Student: The target is a sulfurtransferase TusA family protein from Micrococcales.

Target sequence: MSAETPAGTEPSATGERVLLDNRRIPCAVGLIKAARTIADLESGTVLEIWSRDRFAPMEIPIWAERDGHLATALGRRGRWPTGYYVFEVVKDALPG

Starting nanobody, numbered sequentially: EVQLVESGGGLVQAGGSLRLSCVASGIGANLYAMAWYRQPPGNERDWVATIVRDRTNYADSVKGRFTVSRDNAKNTLYLQMNSLEPEDTATYYCWDYYNQIWGQGTLVTVSS

The two are predicted to dock like this:
């Protein structure tokens, strides 16, 4: 029995998921990589981003909104000082 | 030149509340994309809350306890902090994303 997402359901749940591990790079370079990565994805694909940059919780949502993507901050994984932020960015899913 | 000035910090007992203000002034000042950060003693600045247009996001450690809001008529960003814990002790800064400028900070000390 395949567990496929039905067509016409919310775009954020296509089932395809891509990880972008930005934990070892500065936010400016990380955003360039995120923009290039998401450009090649189908609408509705979830780009999961990991970042240690303290500005990521501001910059990722702003970038996503400008390009029409829906960013959700999932919180911090791990404990300080080695923890990192996790975001889900759904391509082309910004309401409106 | 945009300037940000935080206020409202102080000493408070655990379980208490404080409201911080961040007043923006100068040509080009607006509150479209703003954040609160905090710097605990001996640590780096860490994200607390963001408001971009009508969207807000909160760090897990403050969700349900802290609320960011703004009053555009007064060019003021607020942080309402409830149910304060000793771990909330820090210098709190507002940050304007588009102008890339910090305020000077306001100290919050939460005692047991």
């Amino acid at each position: 029995m395949s567990a496929e997402t039905p067509a016409g359901t919310e775009p954020s749940a296509t089932g395809e998921r891509v990880l972008l591990d930005n934990r070892r790079i500065p936010c400016a370079v990380g955003l360039i990589k995120a923009a290039r990565t998401i450009a090649d994805l189908e609408s509705g694909t979830v780009l999961e981003i990991w970042s240690r940059d303290r500005f990521a919780p501001m910059e990722i949502p702003i970038w996503a909104e400008r390009d029409g993507h829906l960013a959700t901050a999932l919180g911090r994984r791990g404990r300080w000082p080695t923890g990192y932020y996790v975001f889900e960015v759904v391509k082309d899913a910004l309401p409106g | 030149e945009v300037q940000l000035v935080e206020s409202g910090g102080g000493l408070v007992q655990a379980g208490g509340s404080l409201r911080l203000s961040c007043v923006a002034s100068g040509i080009g000042a607006n509150l479209y994309a703003m954040a609160w950060y905090r710097q605990p003693p001996g640590n780096e600045r860490d994200w607390v809350a963001t408001i971009v247009r009508d969207r807000t996001n909160y760090a897990d450690s403050v969700k349900g306890r802290f609320t960011v809001s703004r009053d555009n008529a007064k060019n003021t960003l607020y942080l309402q902090m409830n149910s304060l814990e000793p771990e909330d002790t820090a210098t709190y800064y507002c940050w304007d994303y588009y102008n890339q400028i910090w305020g000077q900070g306001t100290l919050v000390t939460v005692s047991s």

Every structure and outcome here is computed, not measured.

The first round changes the binder's asparagine 57 to leucine, in CDR2. What happens?

Tutor: Asn57 only grazes target Ala73. The variant ranks higher and becomes the reference, the design to beat. Leucine rests against target Pro61 and Ala73, nonpolar neighbors that probably suit a hydrocarbon better than an amide.

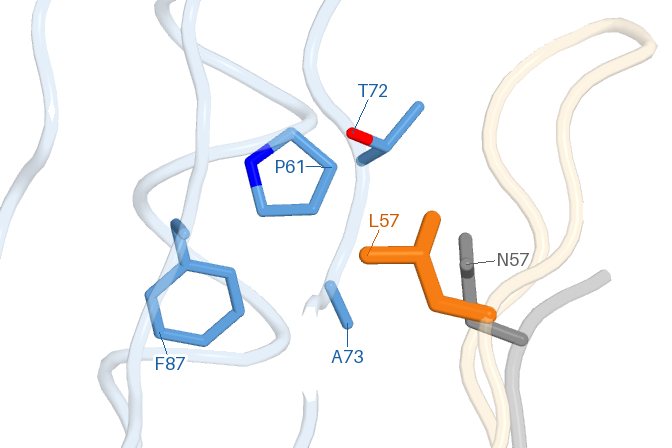
Asparagine 57 to leucine near target Pro61, Thr72, Ala73 and Phe87, with the old side chain gray, the new orange and target residues blue. These views use one predicted model apiece and draw its polar contacts as dashes; the discussion ignores those that don't recur across predictions.

Student: What about leucine 57 to valine?

Tutor: Leu57 has those contacts with target Pro61 and Ala73. Valine ranks lower, so leucine stays. Both contacts survive and do not explain the drop, though the shorter side chain may fill the space less well.

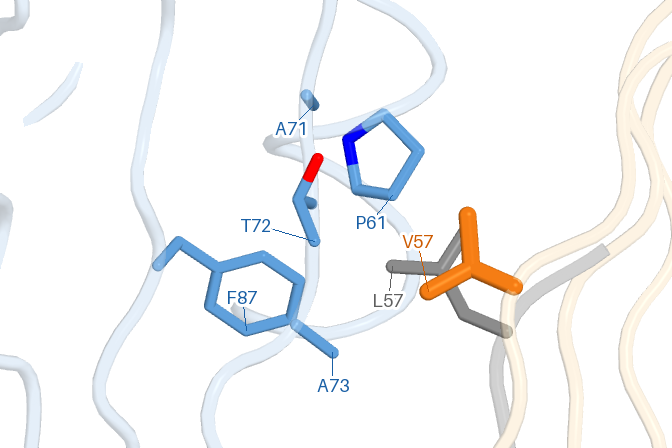
Leucine 57 to valine, with target Pro61, Ala71, Thr72, Ala73 and Phe87.

Student: And arginine 53 to methionine, also in CDR2?

Tutor: Arg53 forms a salt bridge with target Glu65. By the model, this variant is far less likely to bind, and it is dropped. No reliable pose emerges, plausibly because neutral methionine cannot pair with the glutamate's charge.

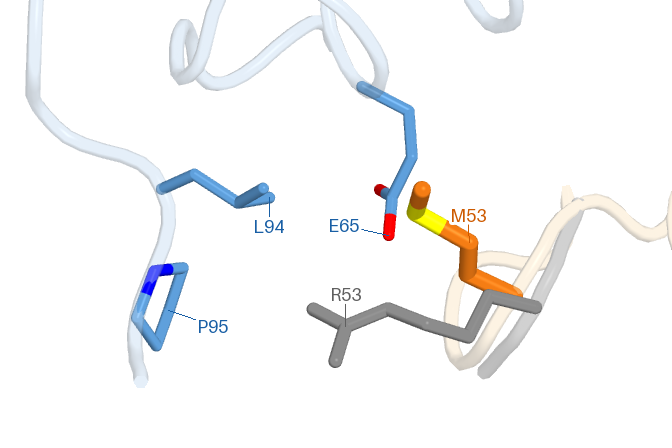
Arginine 53 to methionine, overlaid on the reference pose, with target Glu65, Leu94 and Pro95.

Student: How does tyrosine 97 to tryptophan fare in CDR3?

Tutor: Tyr97 lies against target Met58, Glu59 and Ile62 and hydrogen-bonds to Glu59. Tryptophan ranks higher and joins the reference. It keeps the hydrogen bond, and its broader ring may cover nonpolar Met58 and Ile62 better.

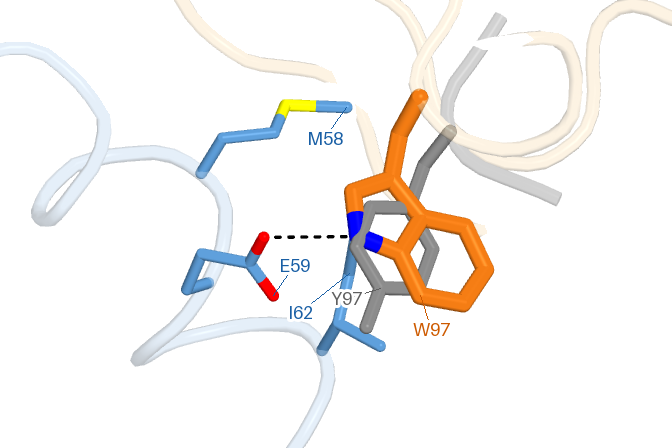
Tyrosine 97 to tryptophan, with target Met58, Glu59 and Ile62.

Student: In CDR1, what does tyrosine 32 to histidine do?

Tutor: Tyr32 brushes target Glu65. The model finds histidine less likely to bind, so tyrosine remains. Histidine makes no lasting target contact, perhaps being too short to reach the glutamate.

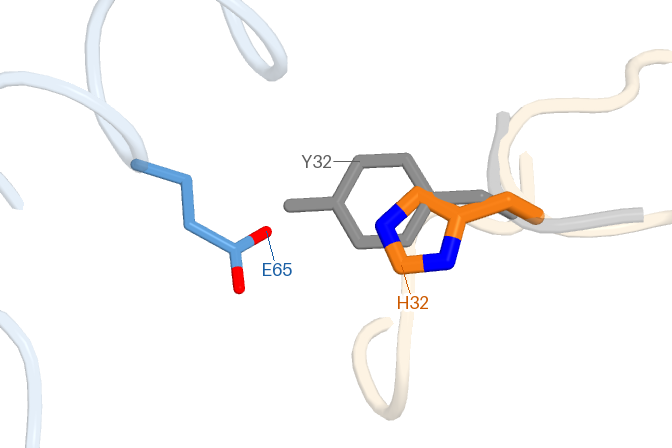
Tyrosine 32 to histidine, with target Glu65.

Student: Next is threonine 50 to phenylalanine, in CDR2.

Tutor: Thr50 hydrogen-bonds to the backbone of target Pro57 and touches target Met58. The variant ranks far lower and is set aside. The model cannot place it with confidence; phenylalanine lacks the hydroxyl and probably crowds the site.

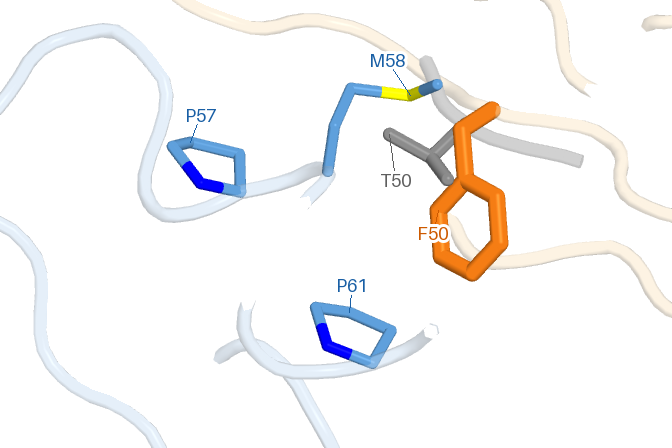
Threonine 50 to phenylalanine, with target Pro57, Met58 and Pro61.

Student: What about alanine 35 to leucine together with isoleucine 51 to leucine?

Tutor: Ala35, in CDR1, sits against target Met58, while Ile51, in CDR2, has no consistent target contact. The pair ranks far lower, and neither is kept. The pose becomes uncertain. Crowding at Met58 is plausible, but either substitution could be responsible.

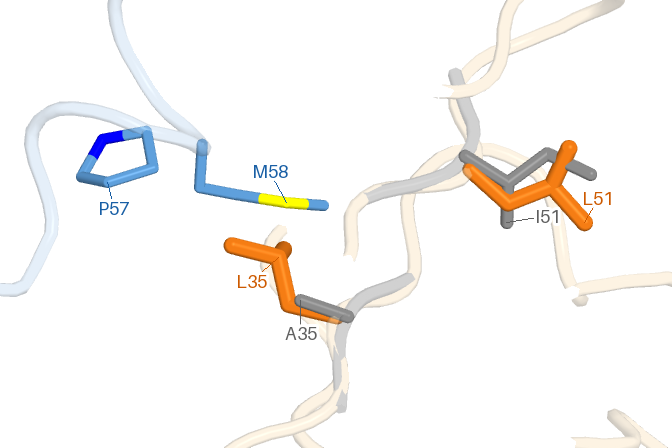
Alanine 35 to leucine and isoleucine 51 to leucine, overlaid on the reference pose, with target Pro57 and Met58.

Student: Suppose we change tryptophan 97 to methionine?

Tutor: Trp97 covers target Met58 and Ile62 and hydrogen-bonds to target Glu59. Binding becomes far less likely, by the model, so tryptophan stays. No dependable pose results, suggesting that a flexible nonpolar chain cannot replace a flat ring with a hydrogen-bond donor.

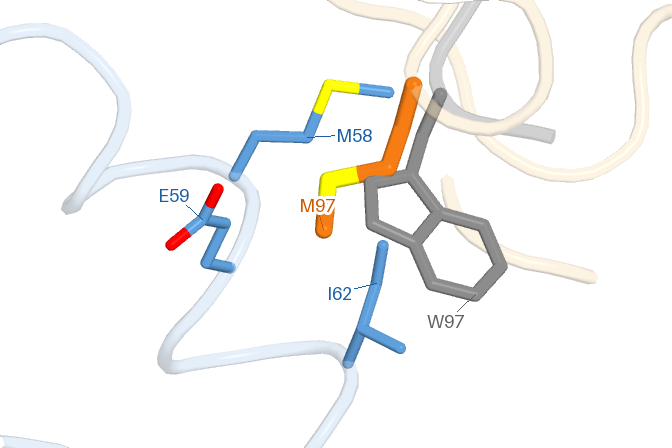
Tryptophan 97 to methionine, with target Met58, Glu59 and Ile62.

Student: This round pairs alanine 35 to methionine with tyrosine 58 to phenylalanine.

Tutor: Ala35 meets target Met58, and the binder's Tyr58, in CDR2, skims target Ala73. This ranks far lower and is discarded. There is no trustworthy pose. Bulk at position 35 is again a suspect, though the effects cannot be separated.

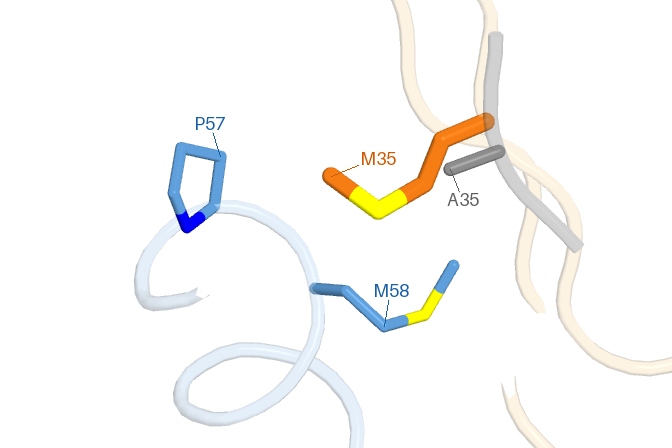
Alanine 35 to methionine, with target Pro57 and Met58.

Student: And alanine 35 to valine alone?

Tutor: Ala35 offers target Met58 just a methyl group. Valine ranks far lower, leaving alanine in place. The model finds no convincing pose. Since even this modest enlargement is enough, the space is probably very tight.

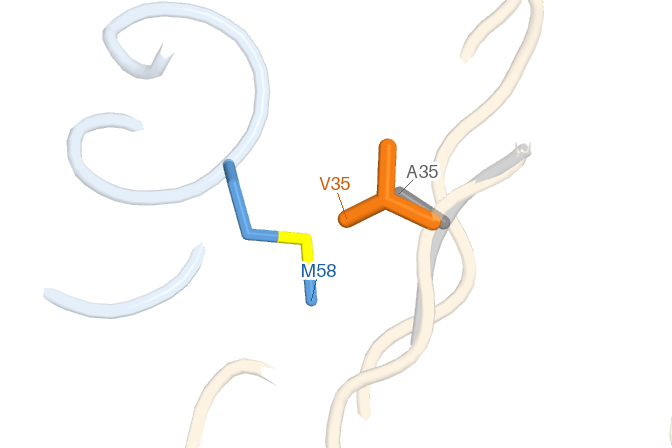
Alanine 35 to valine, overlaid on the reference pose, with target Met58.

Student: What comes of arginine 55 to valine with tryptophan 95 to leucine?

Tutor: Arg55, in CDR2, leans on target Leu94 and Pro95; Trp95, in CDR3, on target Phe55. The pair is more likely to bind, by the model, and becomes the reference. Val55 now meets target Leu70, and Leu95 still touches Phe55. The binder's Tyr32 gains a hydrogen bond to target Glu65, and its Val52 reaches target Pro61. Trp97 reaches target Phe55 but loses its hydrogen bond to Glu59. Smaller side chains may let the surfaces settle together, though neither substitution can be credited alone.

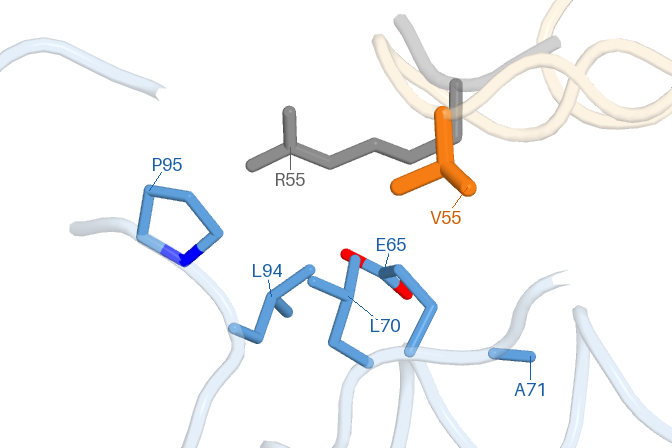
Arginine 55 to valine, with target Glu65, Leu70, Ala71, Leu94 and Pro95.

Student: How about alanine 35 to valine with tyrosine 98 to phenylalanine?

Tutor: Ala35 adjoins target Met58, and Tyr98, in CDR3, lightly touches target Ile62. The result ranks far lower and is not kept. Its pose is unresolved, as with Val35 alone, so this says little about Phe98.

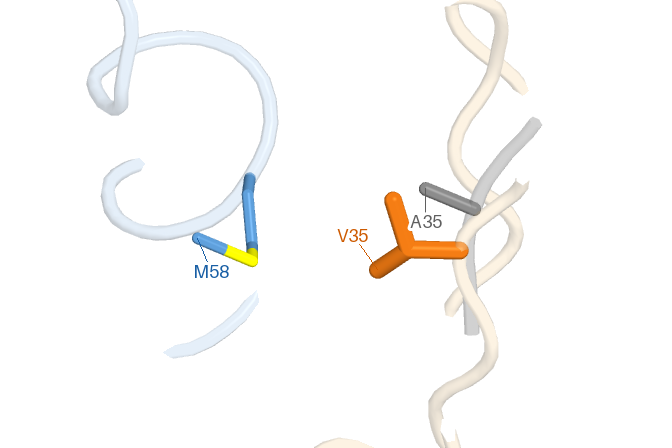
Alanine 35 to valine, with target Met58.

Student: And tyrosine 58 to aspartate with tyrosine 98 to serine?

Tutor: These tyrosines only graze the target, at Ala73 and Ile62 respectively. The variant ranks higher, and both substitutions enter the reference. Asp58 still skims Ala73 and Ser98 has no stable target contact, so the contacts explain neither the gain nor which substitution supplies it.

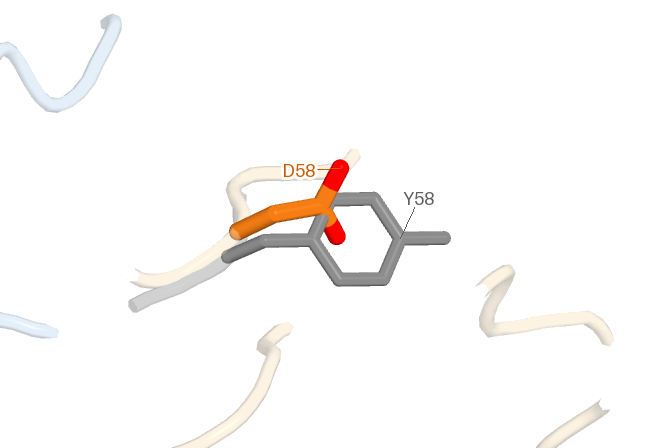
Tyrosine 58 to aspartate, with no target residue close enough to draw.

Student: What happens with arginine 53 to leucine?

Tutor: Arg53 both lies against target Glu65 and pairs with its charge. Leucine is far less likely to bind, by the model, so arginine stays. It still touches Glu65, but the salt bridge disappears, as does the contact of binder Val55 with target Leu70. Together with the methionine result, this points to the charge mattering.

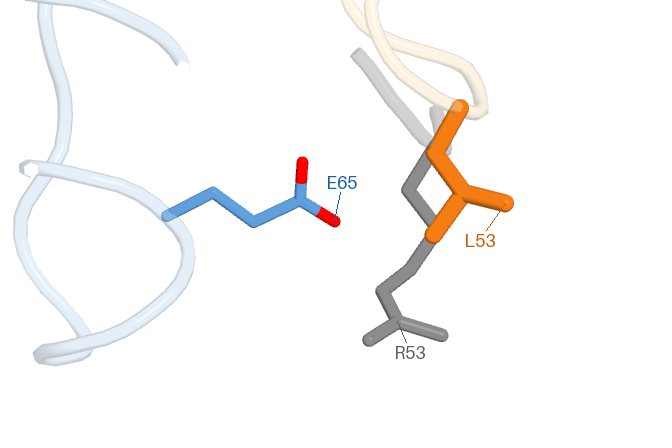
Arginine 53 to leucine, with target Glu65.

Student: What about asparagine 30 to serine, in CDR1?

Tutor: Asn30 has no regular contact with the target. The ranking is about the same, and the reference is unchanged. Serine also stays clear of the target, which probably explains the indifference.

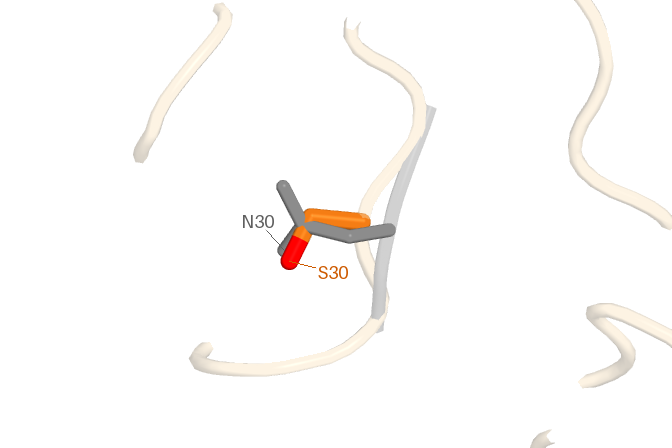
Asparagine 30 to serine, with no target residue close enough to draw.

Student: And threonine 50 to isoleucine?

Tutor: Thr50 holds its hydrogen bond to the backbone of target Pro57, beside target Met58. Isoleucine ranks far lower, so threonine is retained. It touches target Pro57, Met58 and Pro61 but cannot make that bond, and binder Tyr32, Val55 and Leu57 lose packing against target Glu65, Leu70 and Ala73, respectively. As with phenylalanine, added bulk and the missing hydroxyl are both plausible causes.

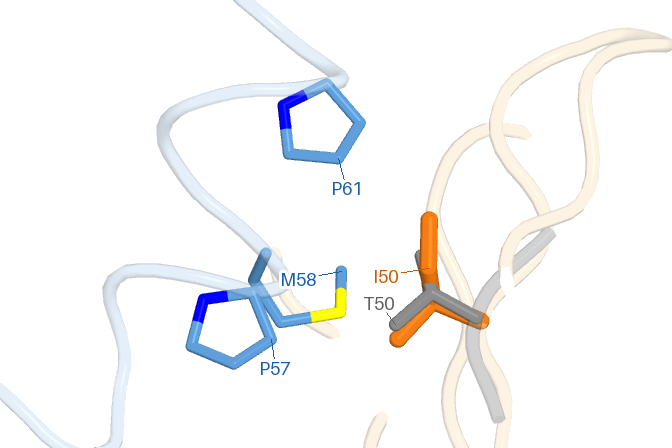
Threonine 50 to isoleucine, with target Pro57, Met58 and Pro61.

Student: Which design is best overall?

Tutor: The one carrying Val55, Leu57, Asp58, Leu95, Trp97 and Ser98. It ranks far higher than the start, with a confidently predicted interface.

Final sequence: EVQLVESGGGLVQAGGSLRLSCVASGIGANLYAMAWYRQPPGNERDWVATIVRDVTLDADSVKGRFTVSRDNAKNTLYLQMNSLEPEDTATYYCLDWSNQIWGQGTLVTVSS

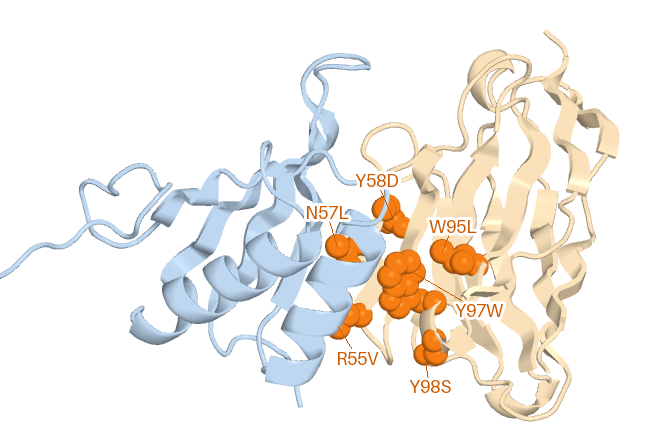
The final complex, with the target pale blue, the binder pale orange and side chains that differ from the start as orange spheres.

Student: So what does this target want from a binder?

Tutor: The predictions favor nonpolar cover for its helical Pro57, Met58, Pro61 and Ile62 and the nearby strand, supported by polar anchors. On the binder, that means tryptophan at 97 over target Met58 and Ile62, and leucine at 57 against target Pro61 and Ala73. It also means arginine at 53 and tyrosine at 32 for target Glu65, threonine at 50 for the target's Pro57 backbone, and little alanine at 35. Binder Val55 with Leu95, and Asp58 with Ser98, are supported only as pairs.

The binder's framework contributes too, though it goes untested: Tyr37 and Trp102 meet target Phe55, Trp47 rests on target Pro57, and Asp46 forms a salt bridge with target Arg76.

The predictions argue against enlarging binder position 35, placing bulky nonpolar residues at 50, removing the charge at 53, or shrinking 32, 57 or 97.